Editing a nanobody against a clostridial HPr protein

The target, an HPr family phosphocarrier protein from Clostridia: MVKREVIFRCPEDMQMKAVAMLIQKASSFRSNIWLQSGERRANGKSLLGVMSLGIQDQAELEVTAEGPDEDDALETVVAYLESSELS

The starting binder, a nanobody: QVQLQESGGGLVQAGGSLRLSCAASGSIDNIAGMGWYRQAPGKEREFVAGINRSGKIVYADSVKGRFTISRDNAKNTVYLQMNSLKPEDTAVYYCAVVVREYDSKKKPTLYEYEYWGQGTQVTVSS

In silico complex, binder last:
């Protein structure tokens, strides 16, 4: 099990698109993936769960990955959350 | 401990409309989001539309402009108005609800629990 704290970077009007792309990337991994914002934790492969987390630009998140590809999963999700690929 | 009652599916001709509804009951005090998924024969289940507690809405690209999600908070009911239906919209439609609850072993963290309806068939004929 691996964890990392990240700052979510996303233009305000693109937040739901960013969540949809995050789910697409996370679902390609076999590992379980969780996102935590404050005291709320969501399944990183559930679009309804993550959109229900209510995260916004500059949100502090903890990403957790656990499974056979946990290192690759963590790196990919963290890189996406910080990179603003929505440009 | 959450029960979902779906209704509104059926057979309709292409270009027609259907309205799905899903009423949640049971342990529903902490609903964080409600939405719809669908699964066509031989395909993976896909997200259709969701609405969170703050009223933010997401649609799949394939349904934008044709489907409208709405919510009645007093009834804990989510609706999906489906217009301009196409044969490729044929699928079993599943209601889903996200509830957050404490895990007694990991307080104060609120964990998500996702509940699913049994599904309702929507068939669009050409």
């Amino acid at each position: 099990m691996v964890k990392r704290e990240v700052i979510f970077r996303c233009p305000e009007d693109m937040q739901m698109k960013a969540v949809a792309m995050l789910i697409q990337k996370a679902s390609s991994f076999r590992s379980n993936i969780w996102l935590q914002s404050g005291e709320r934790r969501a399944n990183g492969k559930s679009l309804l769960g993550v959109m229900s987390l209510g995260i916004q630009d500059q949100a502090e998140l903890e990403v957790t990955a656990e499974g056979p590809d946990e290192d690759d999963a963590l790196e990919t999700v963290v890189a996406y959350l910080e990179s603003s690929e929505l440009s | 401990q959450v029960q979902l009652q779906e209704s509104g599916g059926g057979l309709v001709q292409a270009g027609g409309s259907l309205r799905l509804s899903c009423a949640a009951s049971g342990s529903i005090d902490n609903i964080a989001g409600m939405g719809w998924y669908r699964q066509a024969p031989g395909k993976e289940r896909e997200f259709v539309a969701g609405i969170n507690r703050s009223g933010k809405i997401v649609y799949a690209d394939s349904v934008k402009g044709r489907f409208t999600i709405s919510r009645d908070n007093a009834k804990n009911t989510v609706y999906l108005q489906m217009n301009s239906l196409k044969p490729e919209d044929t699928a079993v439609y599943y209601c889903a609800v996200v509830v957050r609850e404490y895990d007694s072993k990991k307080k104060p963290t609120l964990y998500e629990y996702e509940y699913w309806g049994q599904g309702t068939q929507v068939t669009v004929s050409s």

The site spans target Met16, Leu47, Leu48, Gly49, Met51, Ser52 and Leu53 in helices, Gln36, Arg40, Arg41 and Ala42 in strands, and Glu39, Ser46 and Gly54 in loops. Numbering is sequential along each chain, with no antibody scheme.

All structures and changes in binding here come from computation, not experiment. Each round edits the template, the best binder so far, and is compared with it.

1. Q: What do V98Y, R100W and E112V do together? In CDR3, Val98 rests on target Leu48 and Gly49, Arg100 hydrogen-bonds to the backbone of target Gly49 and Ser52, and Glu112 to that of target Asn43. A: Predicted affinity decreases, and the template stays. No reliable binding position emerges, so the cause is uncertain, but larger rings may crowd the helix while valine gives up a polar contact.

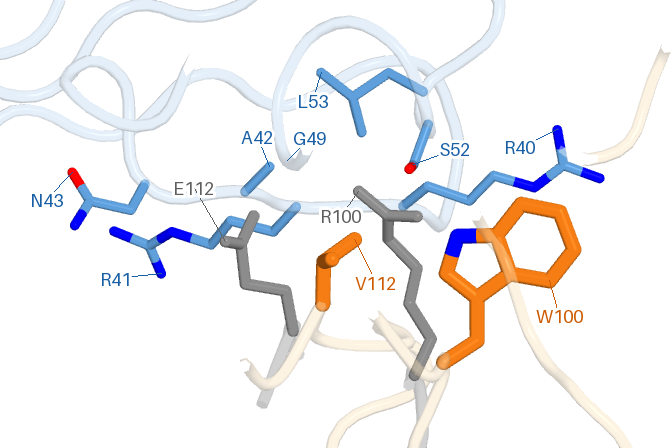
E112V and R100W near target Arg40, Asn43, Gly49 and Ser52, with old side chains gray, new ones orange and target residues blue. In every panel, a dashed line is a polar contact in that particular model; the discussion ignores those that don't recur across predictions.

2. Q: How do I51E and I57L fare in CDR2? Ile51 only grazes target Met51, and Ile57 target Met16. A: Computed binding goes down, so both are dropped. The variant cannot be placed with confidence, and such faint original contacts do not explain the loss.

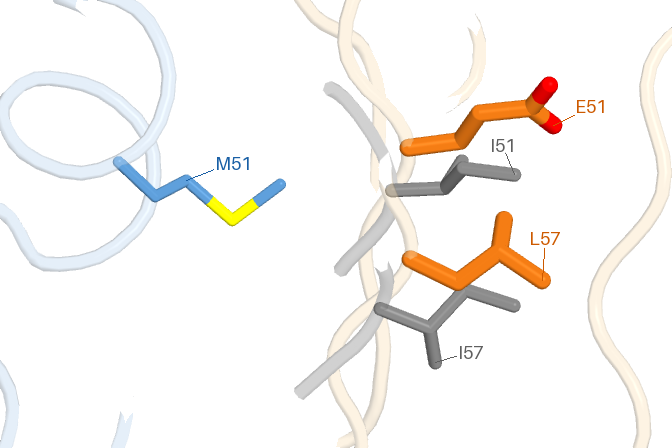
I51E and I57L beside target Met51.

3. Q: What follows from P108D and E114I? In CDR3, Pro108 lies against target Glu39, and Glu114 hydrogen-bonds to target Ser46. A: The pair is expected to reduce affinity and is not kept. The docking becomes uncertain. Isoleucine's side chain cannot hydrogen-bond, and aspartate may repel target Glu39, so either could be responsible.

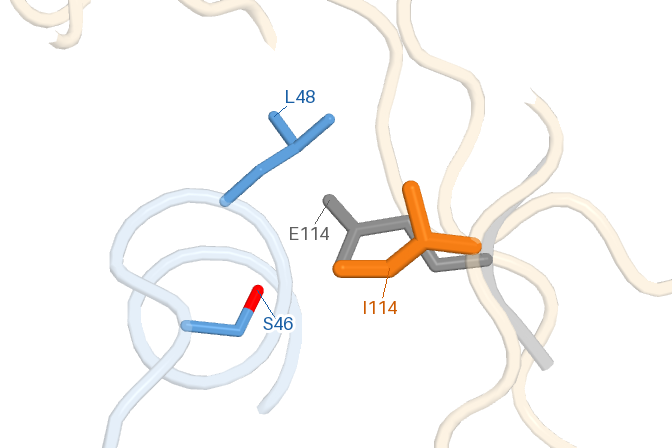
E114I, overlaid on the template's pose, with target Ser46 and Leu48.

4. Q: What about N30D, G33A and Y111D? In CDR1, Asn30 has no lasting contact and Gly33 brushes target Leu48 and Ser52, while CDR3's Tyr111 leans on and hydrogen-bonds to target Arg41. A: Predicted affinity increases, and all three enter the template. Ala33 sits against target Leu48 and Ser52, Asp111 forms a salt bridge with target Arg41, and Asp30 remains free. A methyl filling a gap and a complementary charge could both help, though neither is tested alone.

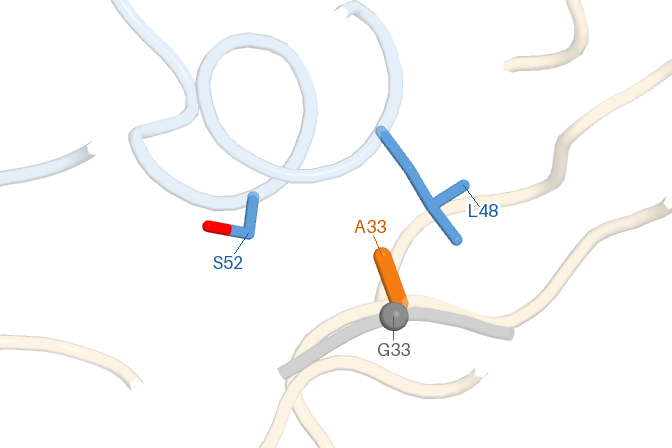
G33A with target Leu48 and Ser52.

5. Q: How does the binder respond to A96G, D111V and E114T? Ala96 skims target Leu48, Asp111 pairs with target Arg41, and Glu114 hydrogen-bonds to target Ser46. A: The modelled interface deteriorates sharply, and the edits are discarded. No dependable complex is found. Valine cannot form the salt bridge and threonine may be too short to reach the serine, but their separate effects are unknown.

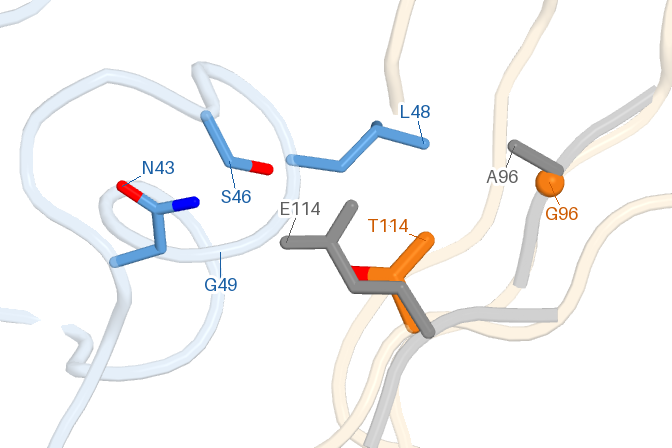
E114T and A96G near target Asn43, Ser46, Leu48 and Gly49.

6. Q: What comes of I57T, E112G and Y113H? Ile57 grazes target Met16, Glu112 bonds backbone to backbone with target Arg41 and hydrogen-bonds to target Ser52, and Tyr113 has no regular partner. A: Computed binding holds about level, and the template stands. Gly112 retains only a faint touch on target Arg41, Thr57 stays marginal and His113 free. New contacts may compensate, including a salt bridge from binder Lys56 to target Glu12.

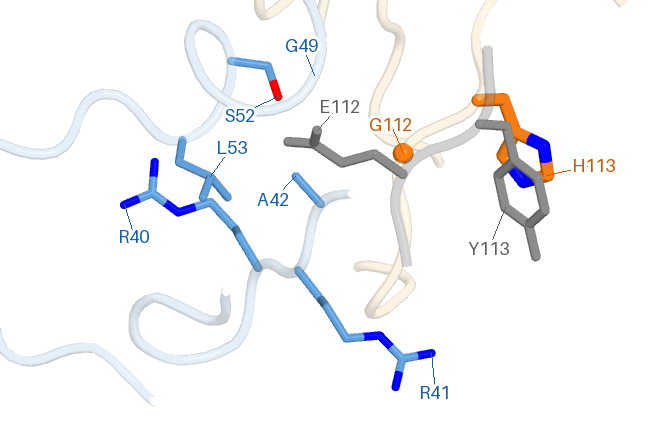
E112G and Y113H near target Arg40, Arg41, Ala42 and Ser52.

7. Q: What does P108G do by itself? Pro108 has no persistent target contact in this template. A: Predicted affinity decreases, so proline stays. Gly108 just reaches target Glu39, while binder Leu110 loses its packing against target Gln36, Glu39 and Arg41, despite gaining a backbone bond. Proline's rigid ring probably helps shape the loop.

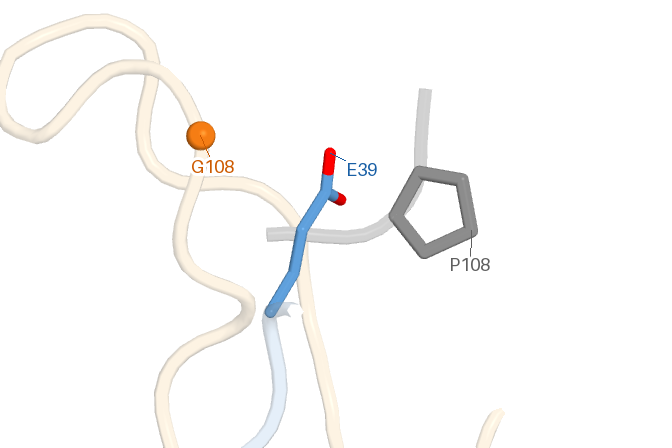
P108G by target Glu39, with the old binder overlaid on the new pose.

8. Q: And G50I in CDR2? Gly50 makes only glancing contact with target Leu48 and Met51. A: The modelled interface improves, and Ile50 joins the template. It nestles against target Leu47, Leu48 and Met51, probably filling space over this hydrophobic patch that glycine leaves empty. Elsewhere, binder Asp30 gains a salt bridge with target Arg40.

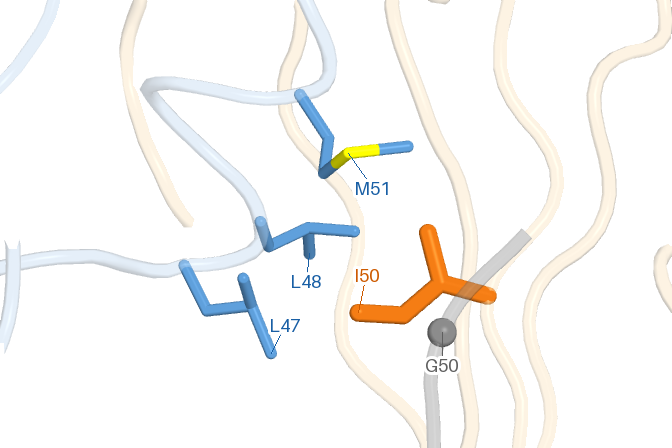
G50I with target Leu47, Leu48 and Met51.

9. Q: What is the effect of R100F? Arg100 now hydrogen-bonds to the backbone of target Glu39 and lies against target Arg40, close to its like charge. A: Computed binding goes down steeply, and the edit is set aside. Phe100 contacts target Arg40 and Ser52, while binder Arg53 and Glu112 lose their packing against that arginine. In this loop, removing the repulsion apparently does not repay the lost hydrogen bond and packing.

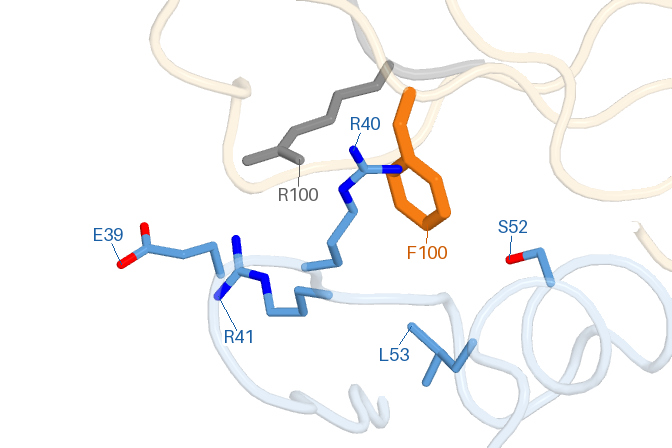
R100F near target Glu39, Arg40 and Ser52.

10. Q: How do K106R and L110Y perform in CDR3? Lys106 has no stable contact, while Leu110 fits against target Gln36, Glu39, Arg40 and Arg41, sharing a backbone bond with the last. A: They are expected to reduce affinity greatly, and neither is retained. The binder finds no convincing position. Leucine's close fit makes the tyrosine the likelier cause, though this pair cannot establish that.

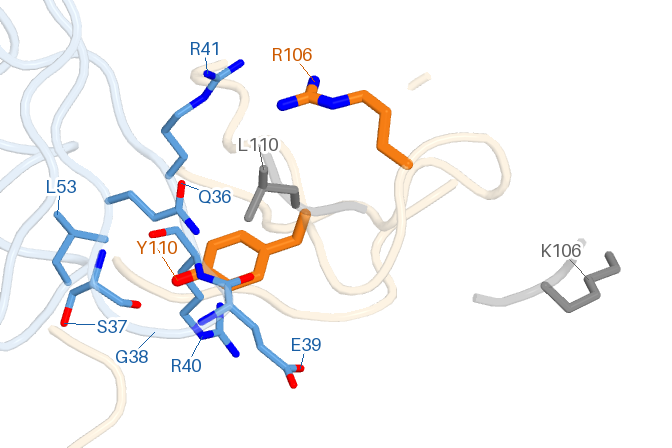
L110Y and K106R, overlaid on the template's pose, near target Gln36, Glu39, Arg40 and Arg41.

11. Q: What happens with A33D and N52R? Ala33 sits on target Leu48 and Ser52, and CDR2's Asn52 hydrogen-bonds to the backbone of target Met51. A: Predicted affinity decreases sharply, leaving the template unchanged. No trustworthy arrangement appears. Both edits put larger, charged groups against an uncharged helix, where they may neither fit nor find partners.

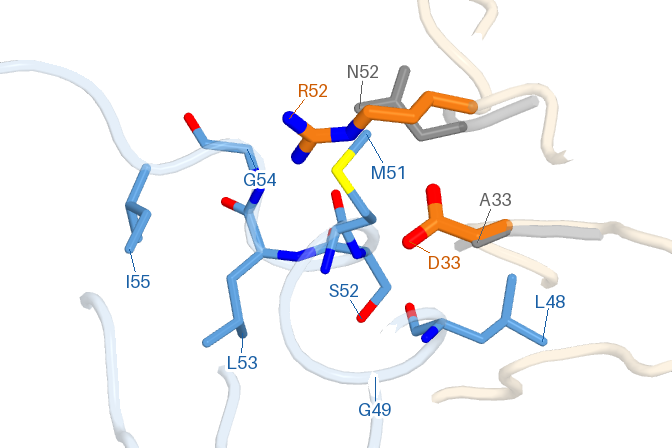
N52R and A33D, overlaid on the template's pose, near target Leu48, Met51 and Ser52.

12. Q: What does L110Y do alone? Leu110 still lies among target Gln36, Glu39, Arg40 and Arg41. A: The modelled interface deteriorates badly, so leucine remains. The placement is again unreliable, showing that this edit suffices without K106R. The longer, rigid ring probably fits poorly and may disturb the backbone pairing.

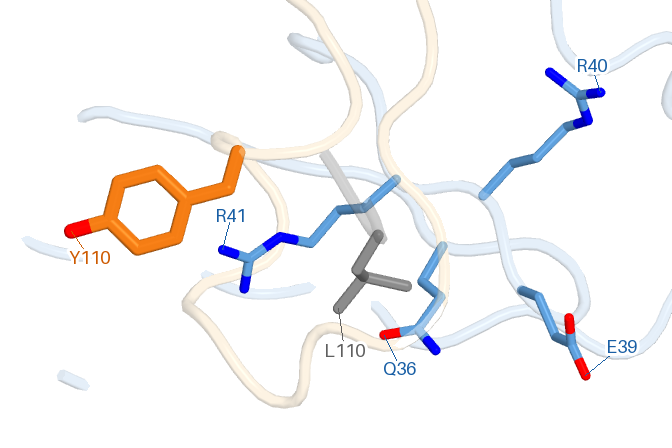
L110Y, overlaid on the template's pose, with target Gln36, Glu39, Arg40 and Arg41.

13. Q: Where do K56G, P108G and T109I lead? Lys56 rests on target Met51, Pro108 lacks a lasting contact, and Thr109 brushes target Glu39. A: Computed binding goes far down, and none is adopted. All three new residues touch the target only lightly, and binder Asp30 and Arg53 lose hold of target Arg40. Lost lysine packing and a looser loop, as in round 7, may contribute; Ile109's share is unknown.

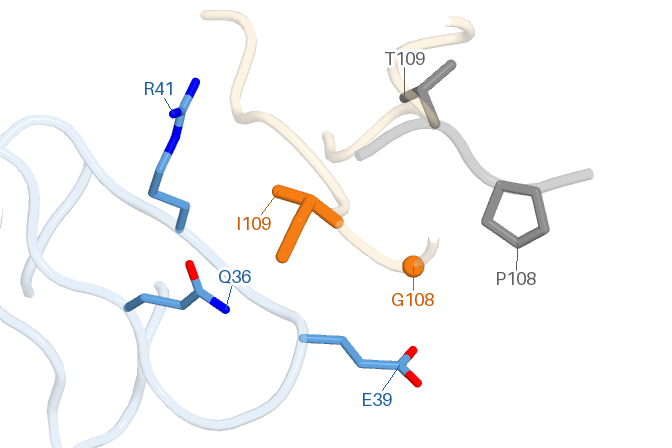
T109I and P108G near target Gln36, Glu39 and Arg41, with the old binder overlaid on the new pose.

14. Q: What results from D30V, R53T and E112D? Asp30 and Glu112 form salt bridges with target Arg40, and CDR2's Arg53 lies against it. Glu112 also bonds to target Arg41 and Ser52. A: A large decrease in affinity is predicted, and the template is kept. None of the replacements holds a steady contact. Since round 6 tolerates glycine at binder position 112, the combined loss around target Arg40 seems a better explanation than the shorter acid alone.

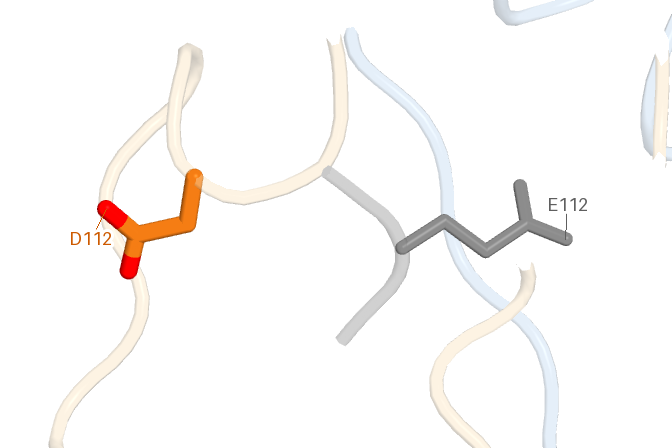
E112D, with the old binder overlaid on the new pose and no target residue close enough to draw.

15. Q: How do R100F and T109I behave together? Arg100 touches target Arg40 and bonds to the backbone of target Glu39, which Thr109 skims. A: The pair is expected to enhance affinity, and both enter the template. Phe100 lies against target Arg40, and Ile109's backbone hydrogen-bonds to that same residue. Binder Tyr37 regains its hold on target Leu48, although Asp30 loses its salt bridge. As R100F alone lowers computed binding, the effect depends on context: isoleucine may settle the loop in a shape that suits the ring.

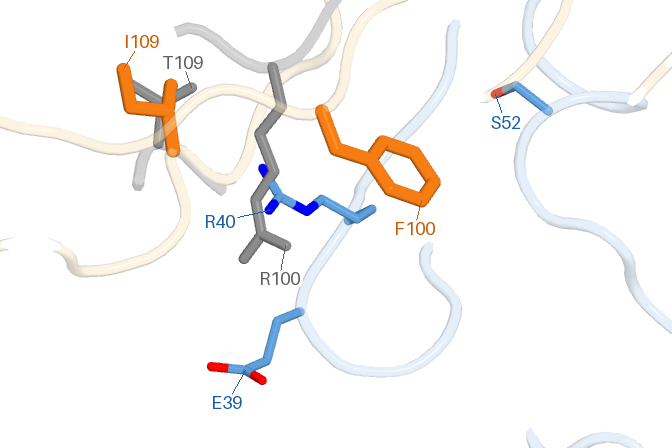
R100F and T109I with target Glu39, Arg40 and Ser52.

16. Q: What does R53D bring? Arg53 now has no consistent target contact. A: Predicted affinity decreases greatly, and arginine stays. Asp53 forms a salt bridge with target Arg40, but the binder shifts and its Ile50 leaves target Leu47 and Leu48. The new charge pair seems to cost more in hydrophobic packing than it returns.

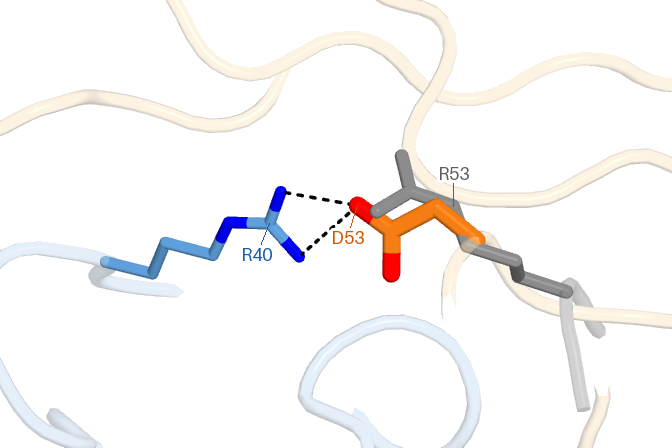
R53D with target Arg40.

The best design comes from round 15 and carries N30D, G33A, G50I, R100F, T109I and Y111D. Its predicted affinity is far above the start's, and its interface is modelled with confidence.

Its sequence: QVQLQESGGGLVQAGGSLRLSCAASGSIDDIAAMGWYRQAPGKEREFVAIINRSGKIVYADSVKGRFTISRDNAKNTVYLQMNSLKPEDTAVYYCAVVVFEYDSKKKPILDEYEYWGQGTQVTVSS

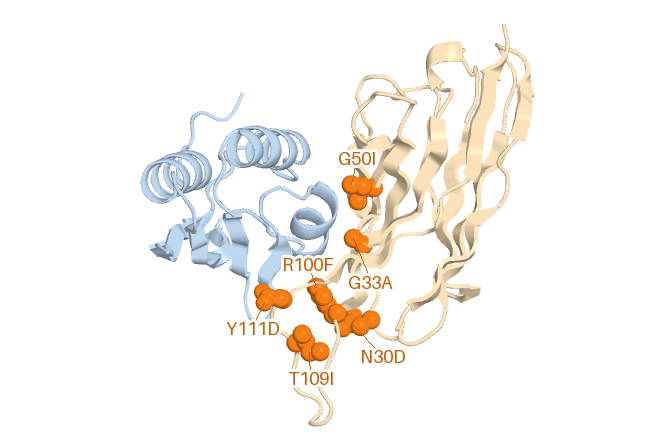
The whole final complex, with the target pale blue, the binder pale orange and side chains that differ from the start as orange spheres.

What does this target want? Over its Met16, Leu47, Leu48 and Met51, the predictions favor hydrophobic cover from binder Ile50, supported by Tyr37, Phe47, Val58 and Val98. Beside the same helix, they favor a small Ala33 and neutral Asn52, which bonds to the target backbone.

Along the target strand, they favor a CDR3 with rigid Pro108, aliphatic Leu110, and Phe100 accompanied by Ile109. Binder Leu110 and Glu112 pair with the backbone of target Arg41, acidic Asp111 meets its charge, and Glu114 hydrogen-bonds to target Ser46, though these acids are never edited singly.

The predictions argue against binder Gly108, Tyr110, Phe100 without Ile109, and the charged pair Asp33 and Arg52. They also disfavor Asp53, whose salt bridge comes with the binder slipping off the target's leucines.